# Tuning a minibinder against an actinomycete phospholipase D N-terminal domain-containing protein

The starting design is a 65-residue minibinder that lays its first helix, first strand and the loop between them across a stretch of the target's strands. The target is a phospholipase D N-terminal domain-containing protein from Actinomycetes. All structures and binding changes here come from a computer model's assessment of predicted interfaces, and none is measured.

Target sequence: MPLSRRTLLLTSAAGATAATTVWPLAASAAPYRGPLRTNPFTLGVASGDPDPDGFVLWTRLAPTPLAEDGLGGMPYRNVVVTWELAADERFRKIVRRGVTVARPDRAHSVHVELDGLSPGREFFYRFHAERHTSPVGRTRTAPRRSAQVSALAMSFVSCSQYETGTSPRTAGWPRTSRN

Starting binder: MSAEEQRREFRRLARIVADAAFDADGEPPPRWVVDTTDDDDGFRIIVEATLRDGRVIRASREVRR

Co-folded model of the target and the binder:
């Protein structure tokens, strides 16, 4: 009878890998690998770092954020997270969609950097993980800098903060999701 | 196709691509592209992941009017 690969691992790993690599085999408690049973979006959502063409969206999957396991009650596995950005609160006018992966070695945190958006506009966003949906977040791009704020920007720029401006913050190719 | 149905298809395709990528590479793909078209010709969505070695995994759905 062929044994499942999981069964073999459980019986043979007790001595060799118990210390380090594959899941610690609490025997009756092989890590739960089925679907997420509890809503993981207990920490809600957040957005920040707005500029005229974008912002950052954030969430973290943590069914029990204060769990002593350091994983907020998440299983130790990657979880596919999809997200949507819409122009309206009912998500009828979808502006962007994307996929990311919540990794256990990052505490299942998710950051989505967006660019190529219209300035001075309000957007709504949400995340999905399996059958669970996050609260709806609301955010806004900054106003168009050159058209309105030239005089105000001059007074702020005298602080020389632009010298500390990093390389393009999203110089990688995040815009492929834009269009 | 309704917005709800479009969302359901997007999530289904994302899962298919992610599963295939994990089977091929064992690591989450570093790059994703999602392209959606909804116009007079119909609805189309493409979900694409690029693996660390440059291979591309893609799934799509198209519904013509």
């Amino acid at each position: 009878m062929p044994l499942s690969r999981r069964t073999l691992l459980l019986t043979s790993a007790a001595g060799a890998t118990a210390a380090t690599t594959v899941w610690p085999l609490a025997a009756s408690a092989a890590p739960y690998r089925g679907p997420l049973r509890t809503n993981p979006f207990t920490l809600g959502v957040a957005s920040g770092d707005p500029d005229p063409d974008g912002f950052v969206l954030w969430t973290r999957l943590a069914p029990t954020p204060l769990a002593e396991d350091g994983l907020g009650g998440m299983p130790y596995r990657n979880v596919v997270v999809t997200w949507e950005l819409a122009a309206d609160e009912r998500f009828r006018k979808i502006v962007r969609r994307g996929v990311t992966v919540a990794r256990p070695d990052r505490a299942h945190s998710v950051h989505v950097e967006l660019d190529g958006l219209s300035p001075g506009r309000e957007f709504f966003y949400r995340f999905h993980a399996e059958r669970h949906t996050s609260p709806v977040g609301r955010t806004r791009t900054a106003p168009r800098r050159s058209a309105q704020v030239s005089a105000l920007a001059m007074s702020f720029v005298s602080c020389s903060q632009y010298e500390t401006g990093t390389s393009p913050r999203t110089a990688g190719w995040p815009r492929t999701s834009r269009n | 196709m309704s917005a709800e149905e479009q969302r359901r298809e997007f999530r289904r395709l994302a899962r298919i691509v992610a599963d295939a990528a994990f089977d091929a590479d064992g690591e989450p793909p570093p790059r994703w592209v999602v392209d959606t078209t909804d116009d007079d010709d119909g609805f189309r969505i493409i979900v694409e992941a690029t693996l660390r070695d440059g291979r591309v995994i893609r799934a799509s759905r198209e519904v013509r009017r």

On the binder's helix, R7 lies against the target's E84 and R126, close to the latter's like charge. F10 covers T82 and R97 through V99, R11 meets T82 and H128, and A14 rests on V99. From the binder's strand, W32, V34 and T36 run along the target's R97 to V99. In the loop, P28 touches the target's V101 and R103. That arginine also forms a salt bridge with the binder's E27 and sits near its positively charged R52.

Each variant makes one replacement in the current lead, the best design so far.

## F10Y

The binder's F10 sits on the target's T82, R97, G98 and V99. If we introduce F10Y, what we see is looser predicted binding. The model cannot place this variant with confidence, so there are no new contacts to read. One possibility is that the added hydroxyl is costly to bury here. The starting design remains the current lead.

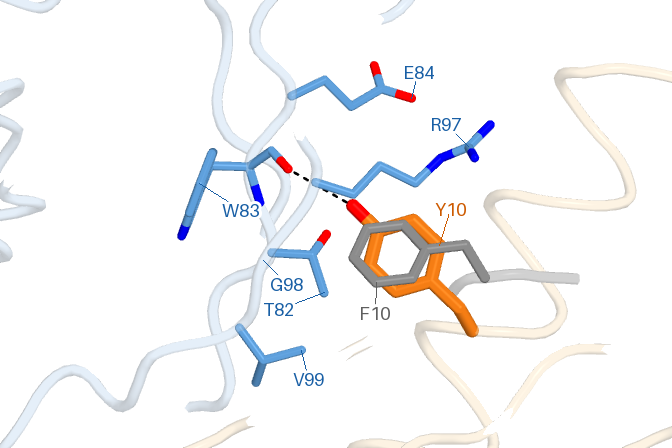
F10Y near the target's T82, R97, G98 and V99, with the old side chain gray, the new one orange and target residues blue. The close-ups each come from a single predicted structure, whose polar contacts are dashed; the discussion ignores those that don't recur across predictions.

## F10V

This variant swaps the same ring for a small branched side chain. As long as F10V is included, the binder is expected to track the current lead closely. Valine only grazes the target's T82 and R97, the pose moves, and the binder's R11 leaves H128. The ring's broad coverage seems dispensable, but the replacement offers no gain and is dropped.

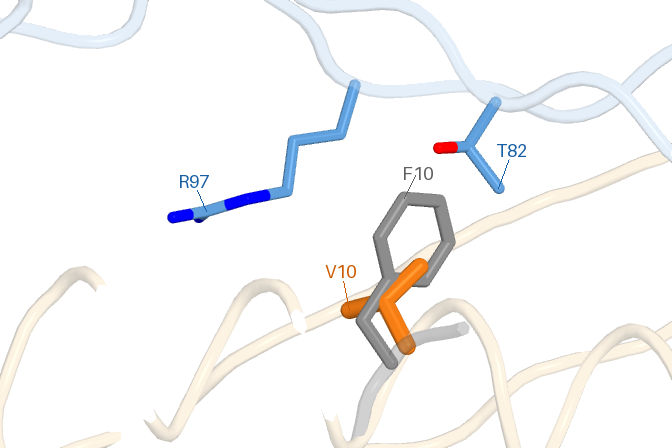
F10V beside the target's T82 and R97, with the old binder laid onto the new pose.

## T36W

T36, on the binder's first strand, hydrogen bonds to the target's R97. Here we assess the T36W variant, and its predicted binding is far stronger than that of the current lead. The binder repositions, and tryptophan gives up the hydrogen bond to lie against I94 and R97. The large indole probably buries nonpolar surface that threonine cannot reach, including the hydrocarbon stretch of the arginine. This becomes the current lead.

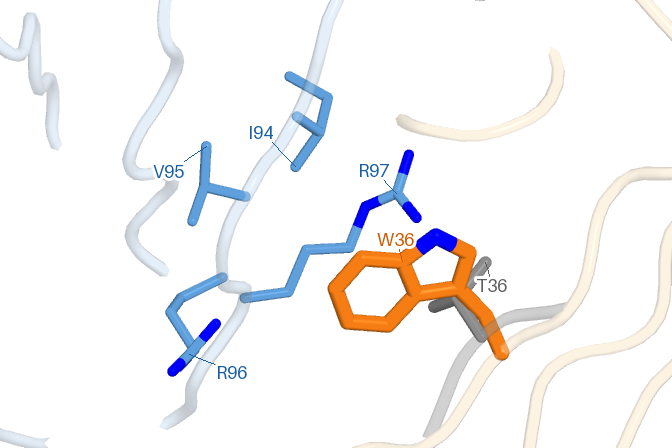
T36W by the target's I94, R96 and R97, with the old binder laid onto the new pose.

## P28L

The binder's loop residue P28 rests against the target's V101 and R103. Were the binder to take on P28L, the predicted result would be a large loss of binding. No reliable pose emerges. Proline restricts the backbone, so leucine may loosen the loop or simply fit poorly, though there are no contacts to settle the question. P28 stays.

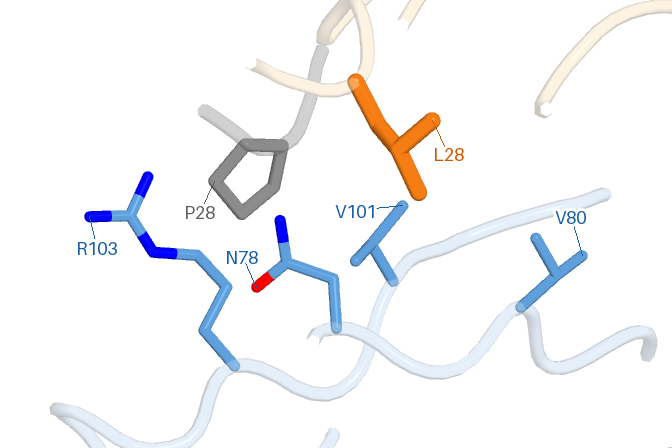
P28L near the target's V101 and R103.

## F10L

Back on the helix, leucine replaces the F10 ring that covers the target's T82 and R97 through V99. Computationally, the binder carrying F10L binds favorably compared with the current lead. Leucine keeps T82 and R97, and in the adjusted pose the binder's W32 reaches V101. It plausibly fills the space better than valine while letting the binder settle differently than a rigid ring does. F10L joins T36W in the current lead.

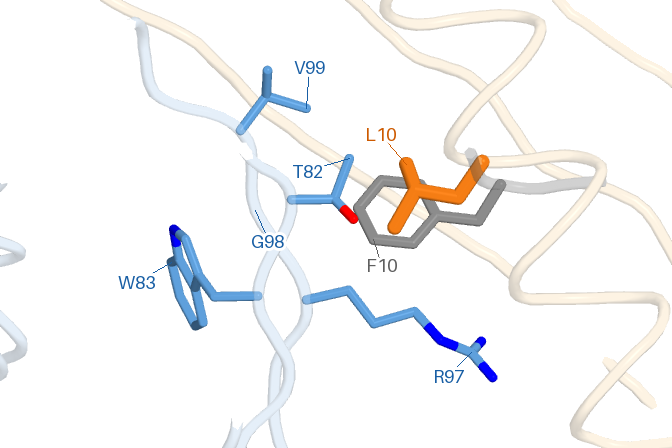
F10L among the target's T82, R97, G98 and V99.

## A14L

One helical turn along, the binder's A14 touches the target's V99. Predicted binding strength for the A14L variant seems far lower than for the current lead. The model finds no convincing placement for it. My inference is that the helix approaches V99 closely enough to admit a methyl group but not a leucine. Alanine is retained.

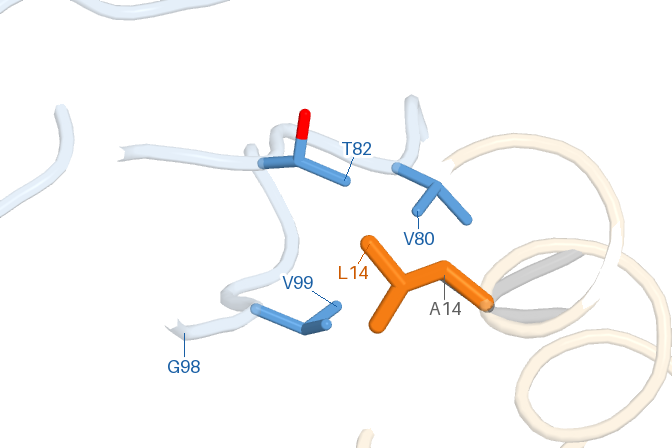
A14L near the target's V80, T82 and V99, with the variant laid onto the earlier design's pose.

## R11Y

In the current lead, the binder's R11 leans on the target's E130 and hydrogen bonds to its backbone. Introduce R11Y, and the model shows tighter binding.

Tyrosine nestles against V80, T82, H128, A129 and E130, with hydrogen bonds to the backbones of V80 and E130. As the pose adjusts, the binder's R7 gains a hydrogen bond to H128 and its R15 meets V80, while W32 leaves V101. A ring with a polar tip likely suits this site because it can cover side chains and satisfy backbone groups at once. R11Y is carried forward with T36W and F10L.

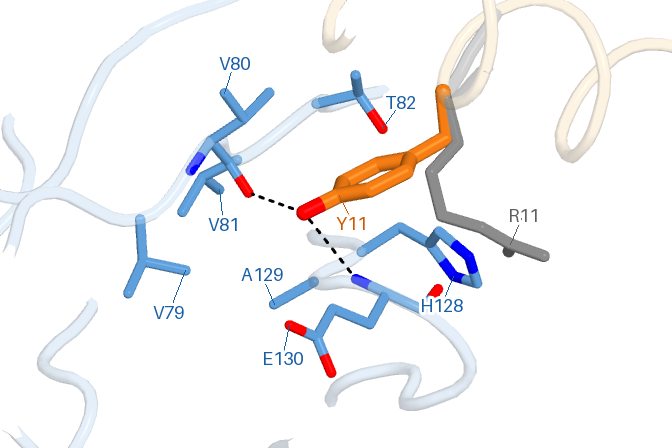
R11Y among the target's V80, T82, H128, A129 and E130, with the old binder laid onto the new pose.

## E62R

E62, on the binder's third strand, has no lasting contact with the target. With E62R included, the binder is predicted to keep pace with the current lead. Arginine finds no stable partner either, which may explain why reversing the charge matters so little. The pose shifts, bringing the binder's F22 onto the target's A29 and taking Y11 off H128. The replacement is not kept.

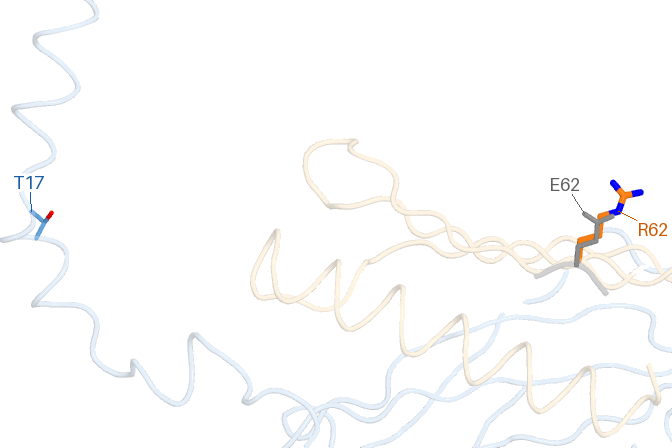
E62R with the target's T17.

## R61E

The binder's neighboring R61 also lacks a steady partner, and this variant reverses charge in the other direction. When R61E is assessed, its computed binding is on par with that of the current lead. Despite some movement of the pose, glutamate stays out of the interface too. The lead is unchanged.

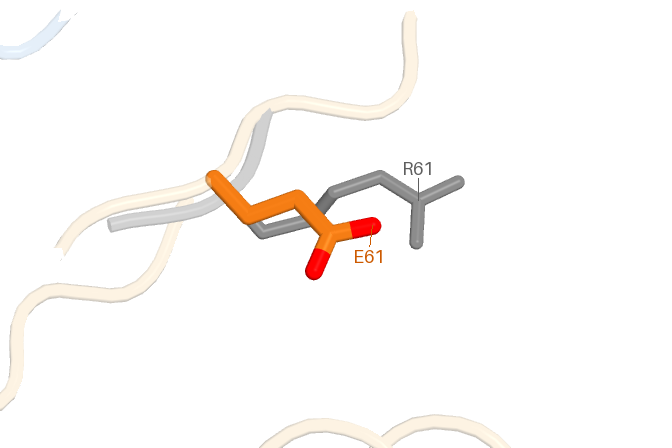
R61E, with the old binder laid onto the new pose and no target residue close enough to draw.

## R7K

The binder's R7 now lies against the target's E84 and H128, hydrogen bonds to H128 and T133, and sits near the positive R126. Were it to take on R7K, the binder would see essentially no change in predicted binding. Lysine touches E84, R126 and H128 and keeps the hydrogen bond to T133, but not that to H128. Elsewhere, the binder's E4 gains a salt bridge to R126 and its R15 leaves V80. These changes may roughly cancel, and R7 stays.

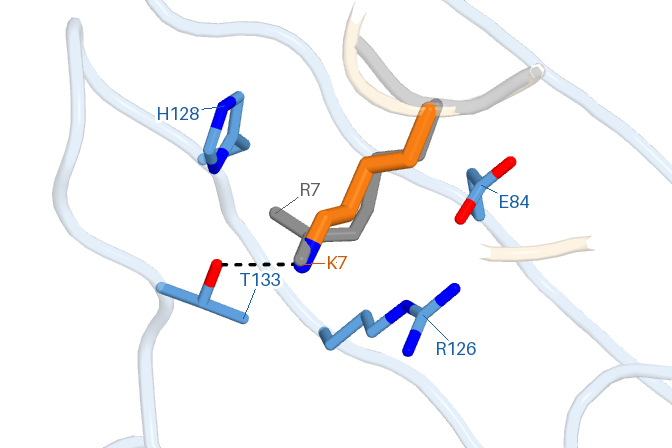
R7K among the target's E84, R126, H128 and T133, with the old binder laid onto the new pose.

## R61Q

This time the binder's R61, which makes no persistent target contact, becomes neutral glutamine. In the computation, R61Q binds comparably to the current lead. The pose moves, but glutamine picks up no lasting contact. With positive, negative and neutral side chains faring alike, charge here appears unimportant. The lead keeps R61.

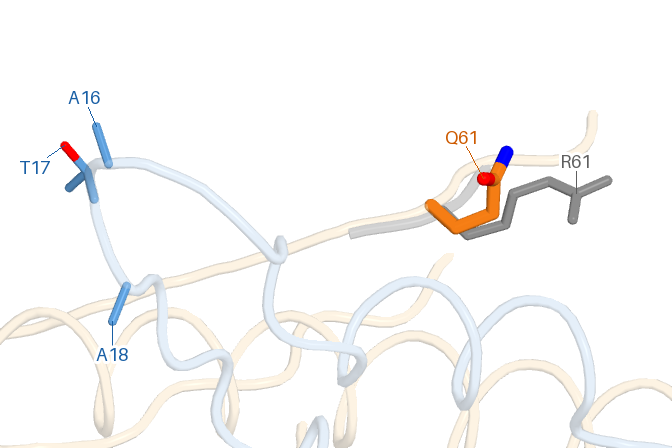
R61Q with the target's A16, T17 and A18.

## F22W

F22, late in the binder's first helix, has no consistent target contact in the current lead. Modelled binding strength for F22W seems level with the lead's. In a shifted pose, the larger ring just brushes the target's N78, probably burying too little surface to matter. It is not adopted.

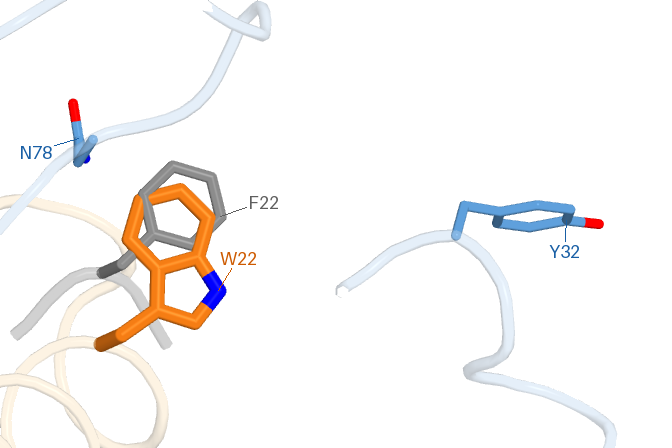
F22W near the target's Y32 and N78.

## Q6W

The binder's Q6 hydrogen bonds to the target's R97 in the current lead. If we put in Q6W, the prediction is looser binding.

Tryptophan lies against R97 without that bond, and the pose changes. The binder's R7 moves away from E84 and R126 and trades its hydrogen bond to H128 for one to the E130 backbone, while W32 regains V101. The lost polar contacts may outweigh the new packing. Unlike at position 36, swapping a hydrogen bond to R97 for an indole does not pay, so Q6 stays.

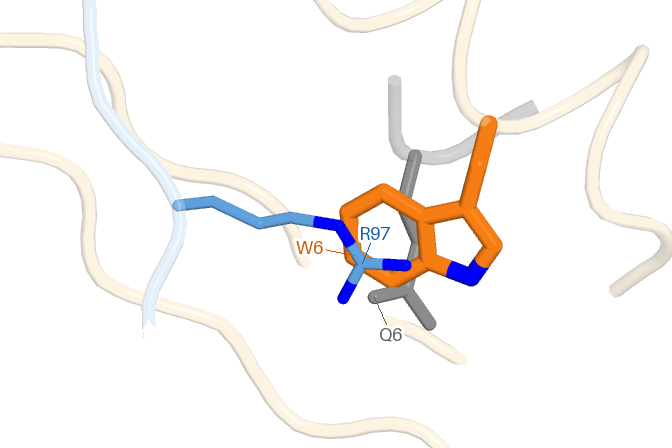
Q6W beside the target's R97.

## L10F

The binder's L10 touches the target's T82 and R97, and this replacement restores the original ring with Y11 now next door. Provided with L10F, the binder is expected to stay close to the current lead. Phenylalanine recovers G98 and V99, but the pose shifts, R7 loses its hydrogen bond to H128, and R15 leaves V80. Leucine's earlier advantage therefore seems to depend on its surroundings. The lead retains L10.

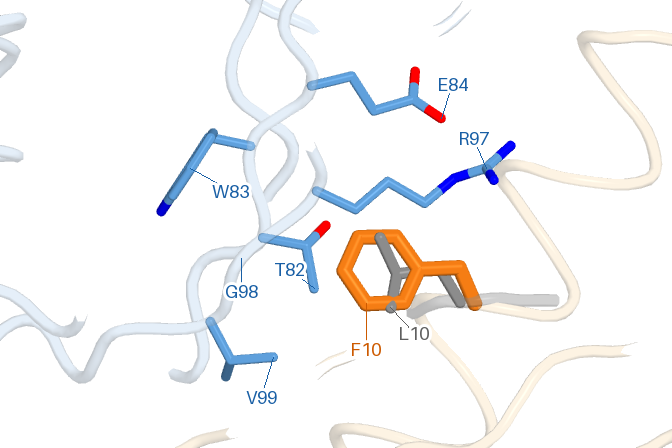
L10F among the target's T82, R97, G98 and V99, with the old binder laid onto the new pose.

## S60I

S60 is another residue on the binder's third strand with no steady target contact. For the S60I variant, predicted binding is about equal to that of the current lead. The pose moves, yet isoleucine engages nothing consistently, so the extra nonpolar surface presumably goes unused. Serine stays.

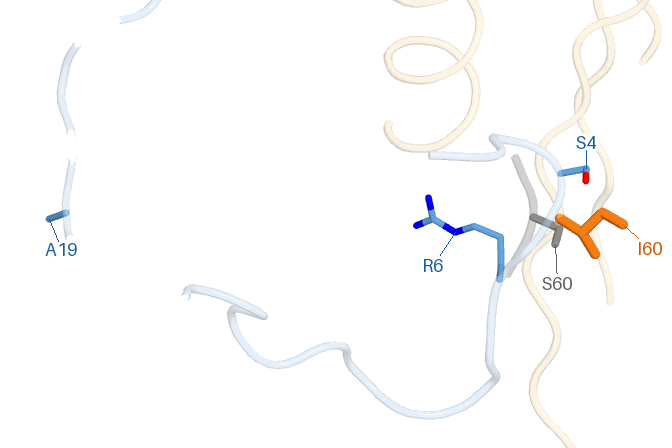
S60I with the target's S4, R6 and A19.

## Y11F

The binder's Y11 contacts the target's V80, T82, H128, A129 and E130 and hydrogen bonds to the V80 and E130 backbones. Phenylalanine removes only its hydroxyl. Were the binder to adopt Y11F, the modelled result would be a loss of binding. The ring keeps most of its packing, but the hydrogen bonds and the H128 contact disappear, and W32 returning to V101 does not compensate. This suggests that the hydroxyl itself contributes. Y11 is retained.

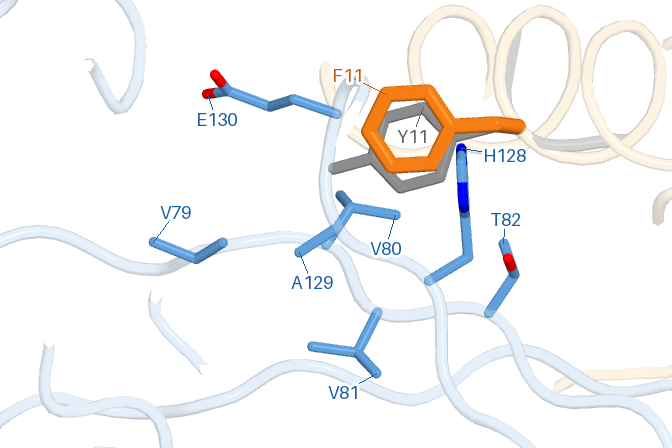
Y11F among the target's V80, T82, H128, A129 and E130.

## L10Y

Here tyrosine replaces the binder's L10, which rests on the target's T82 and R97. Computationally, the L10Y binder compares very unfavorably with the current lead.

Tyrosine touches T82, R97 and V99 and hydrogen bonds to the G98 backbone. However, the pose shifts, and the binder loses the Q6 hydrogen bond to R97, the R7 contact with E84 and the Y11 contact with H128. Since phenylalanine is tolerated and tyrosine fares poorly in both backgrounds, accommodating the hydroxyl probably costs more than its hydrogen bond returns. L10 stays.

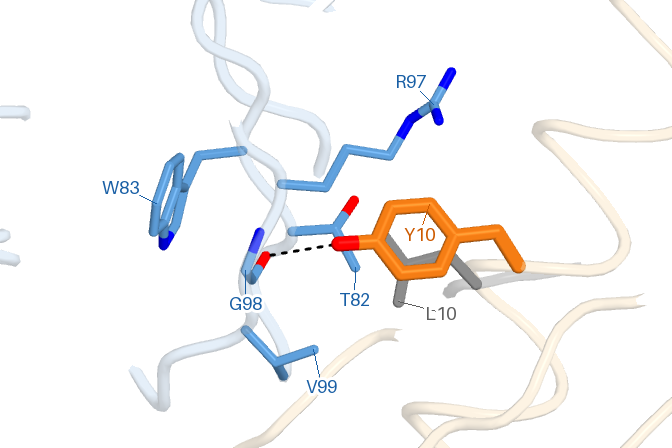
L10Y among the target's T82, R97, G98 and V99.

## What this target wants from a binder

The best design overall carries F10L, R11Y and T36W. It is predicted to bind far better than the starting design, with a confidently modelled interface.

Final binder: MSAEEQRRELYRLARIVADAAFDADGEPPPRWVVDWTDDDDGFRIIVEATLRDGRVIRASREVRR

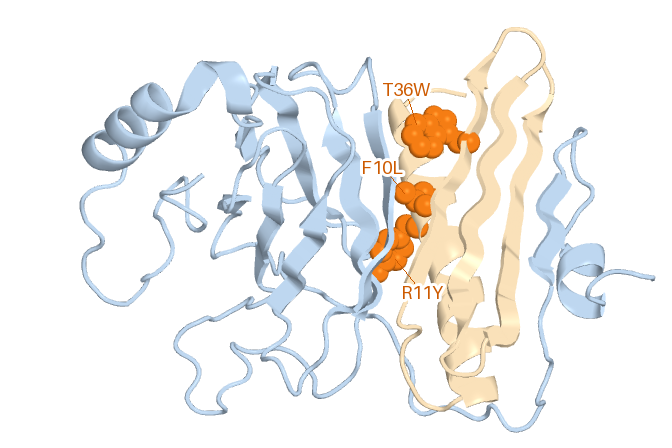
The final complex, with the target pale blue, the binder pale orange and side chains that differ from the start as orange spheres.

The predictions favor a large aromatic at binder position 36, where tryptophan ends up against the target's I94, R96 and R97. At position 11 they favor tyrosine, with its ring packed around T82 and H128 and its hydroxyl available to the target's backbone. Position 10 suits a nonpolar side chain over T82 and R97, with leucine ahead of phenylalanine in one background and level with it in another.

Around that core, the predictions favor keeping a small A14 against V99, P28 beside V101, and a polar Q6 bonded to R97. Either arginine or lysine serves at position 7. The binder's R15, W32 and V34 also contact the target, but they are untested.

The replacements to avoid, according to the model, are tyrosine at 10, phenylalanine at 11, leucine at 14 or 28, and tryptophan at 6. Those tried at 22 and 60 through 62, on the fringe of the interface or outside it, leave predicted binding about where it is.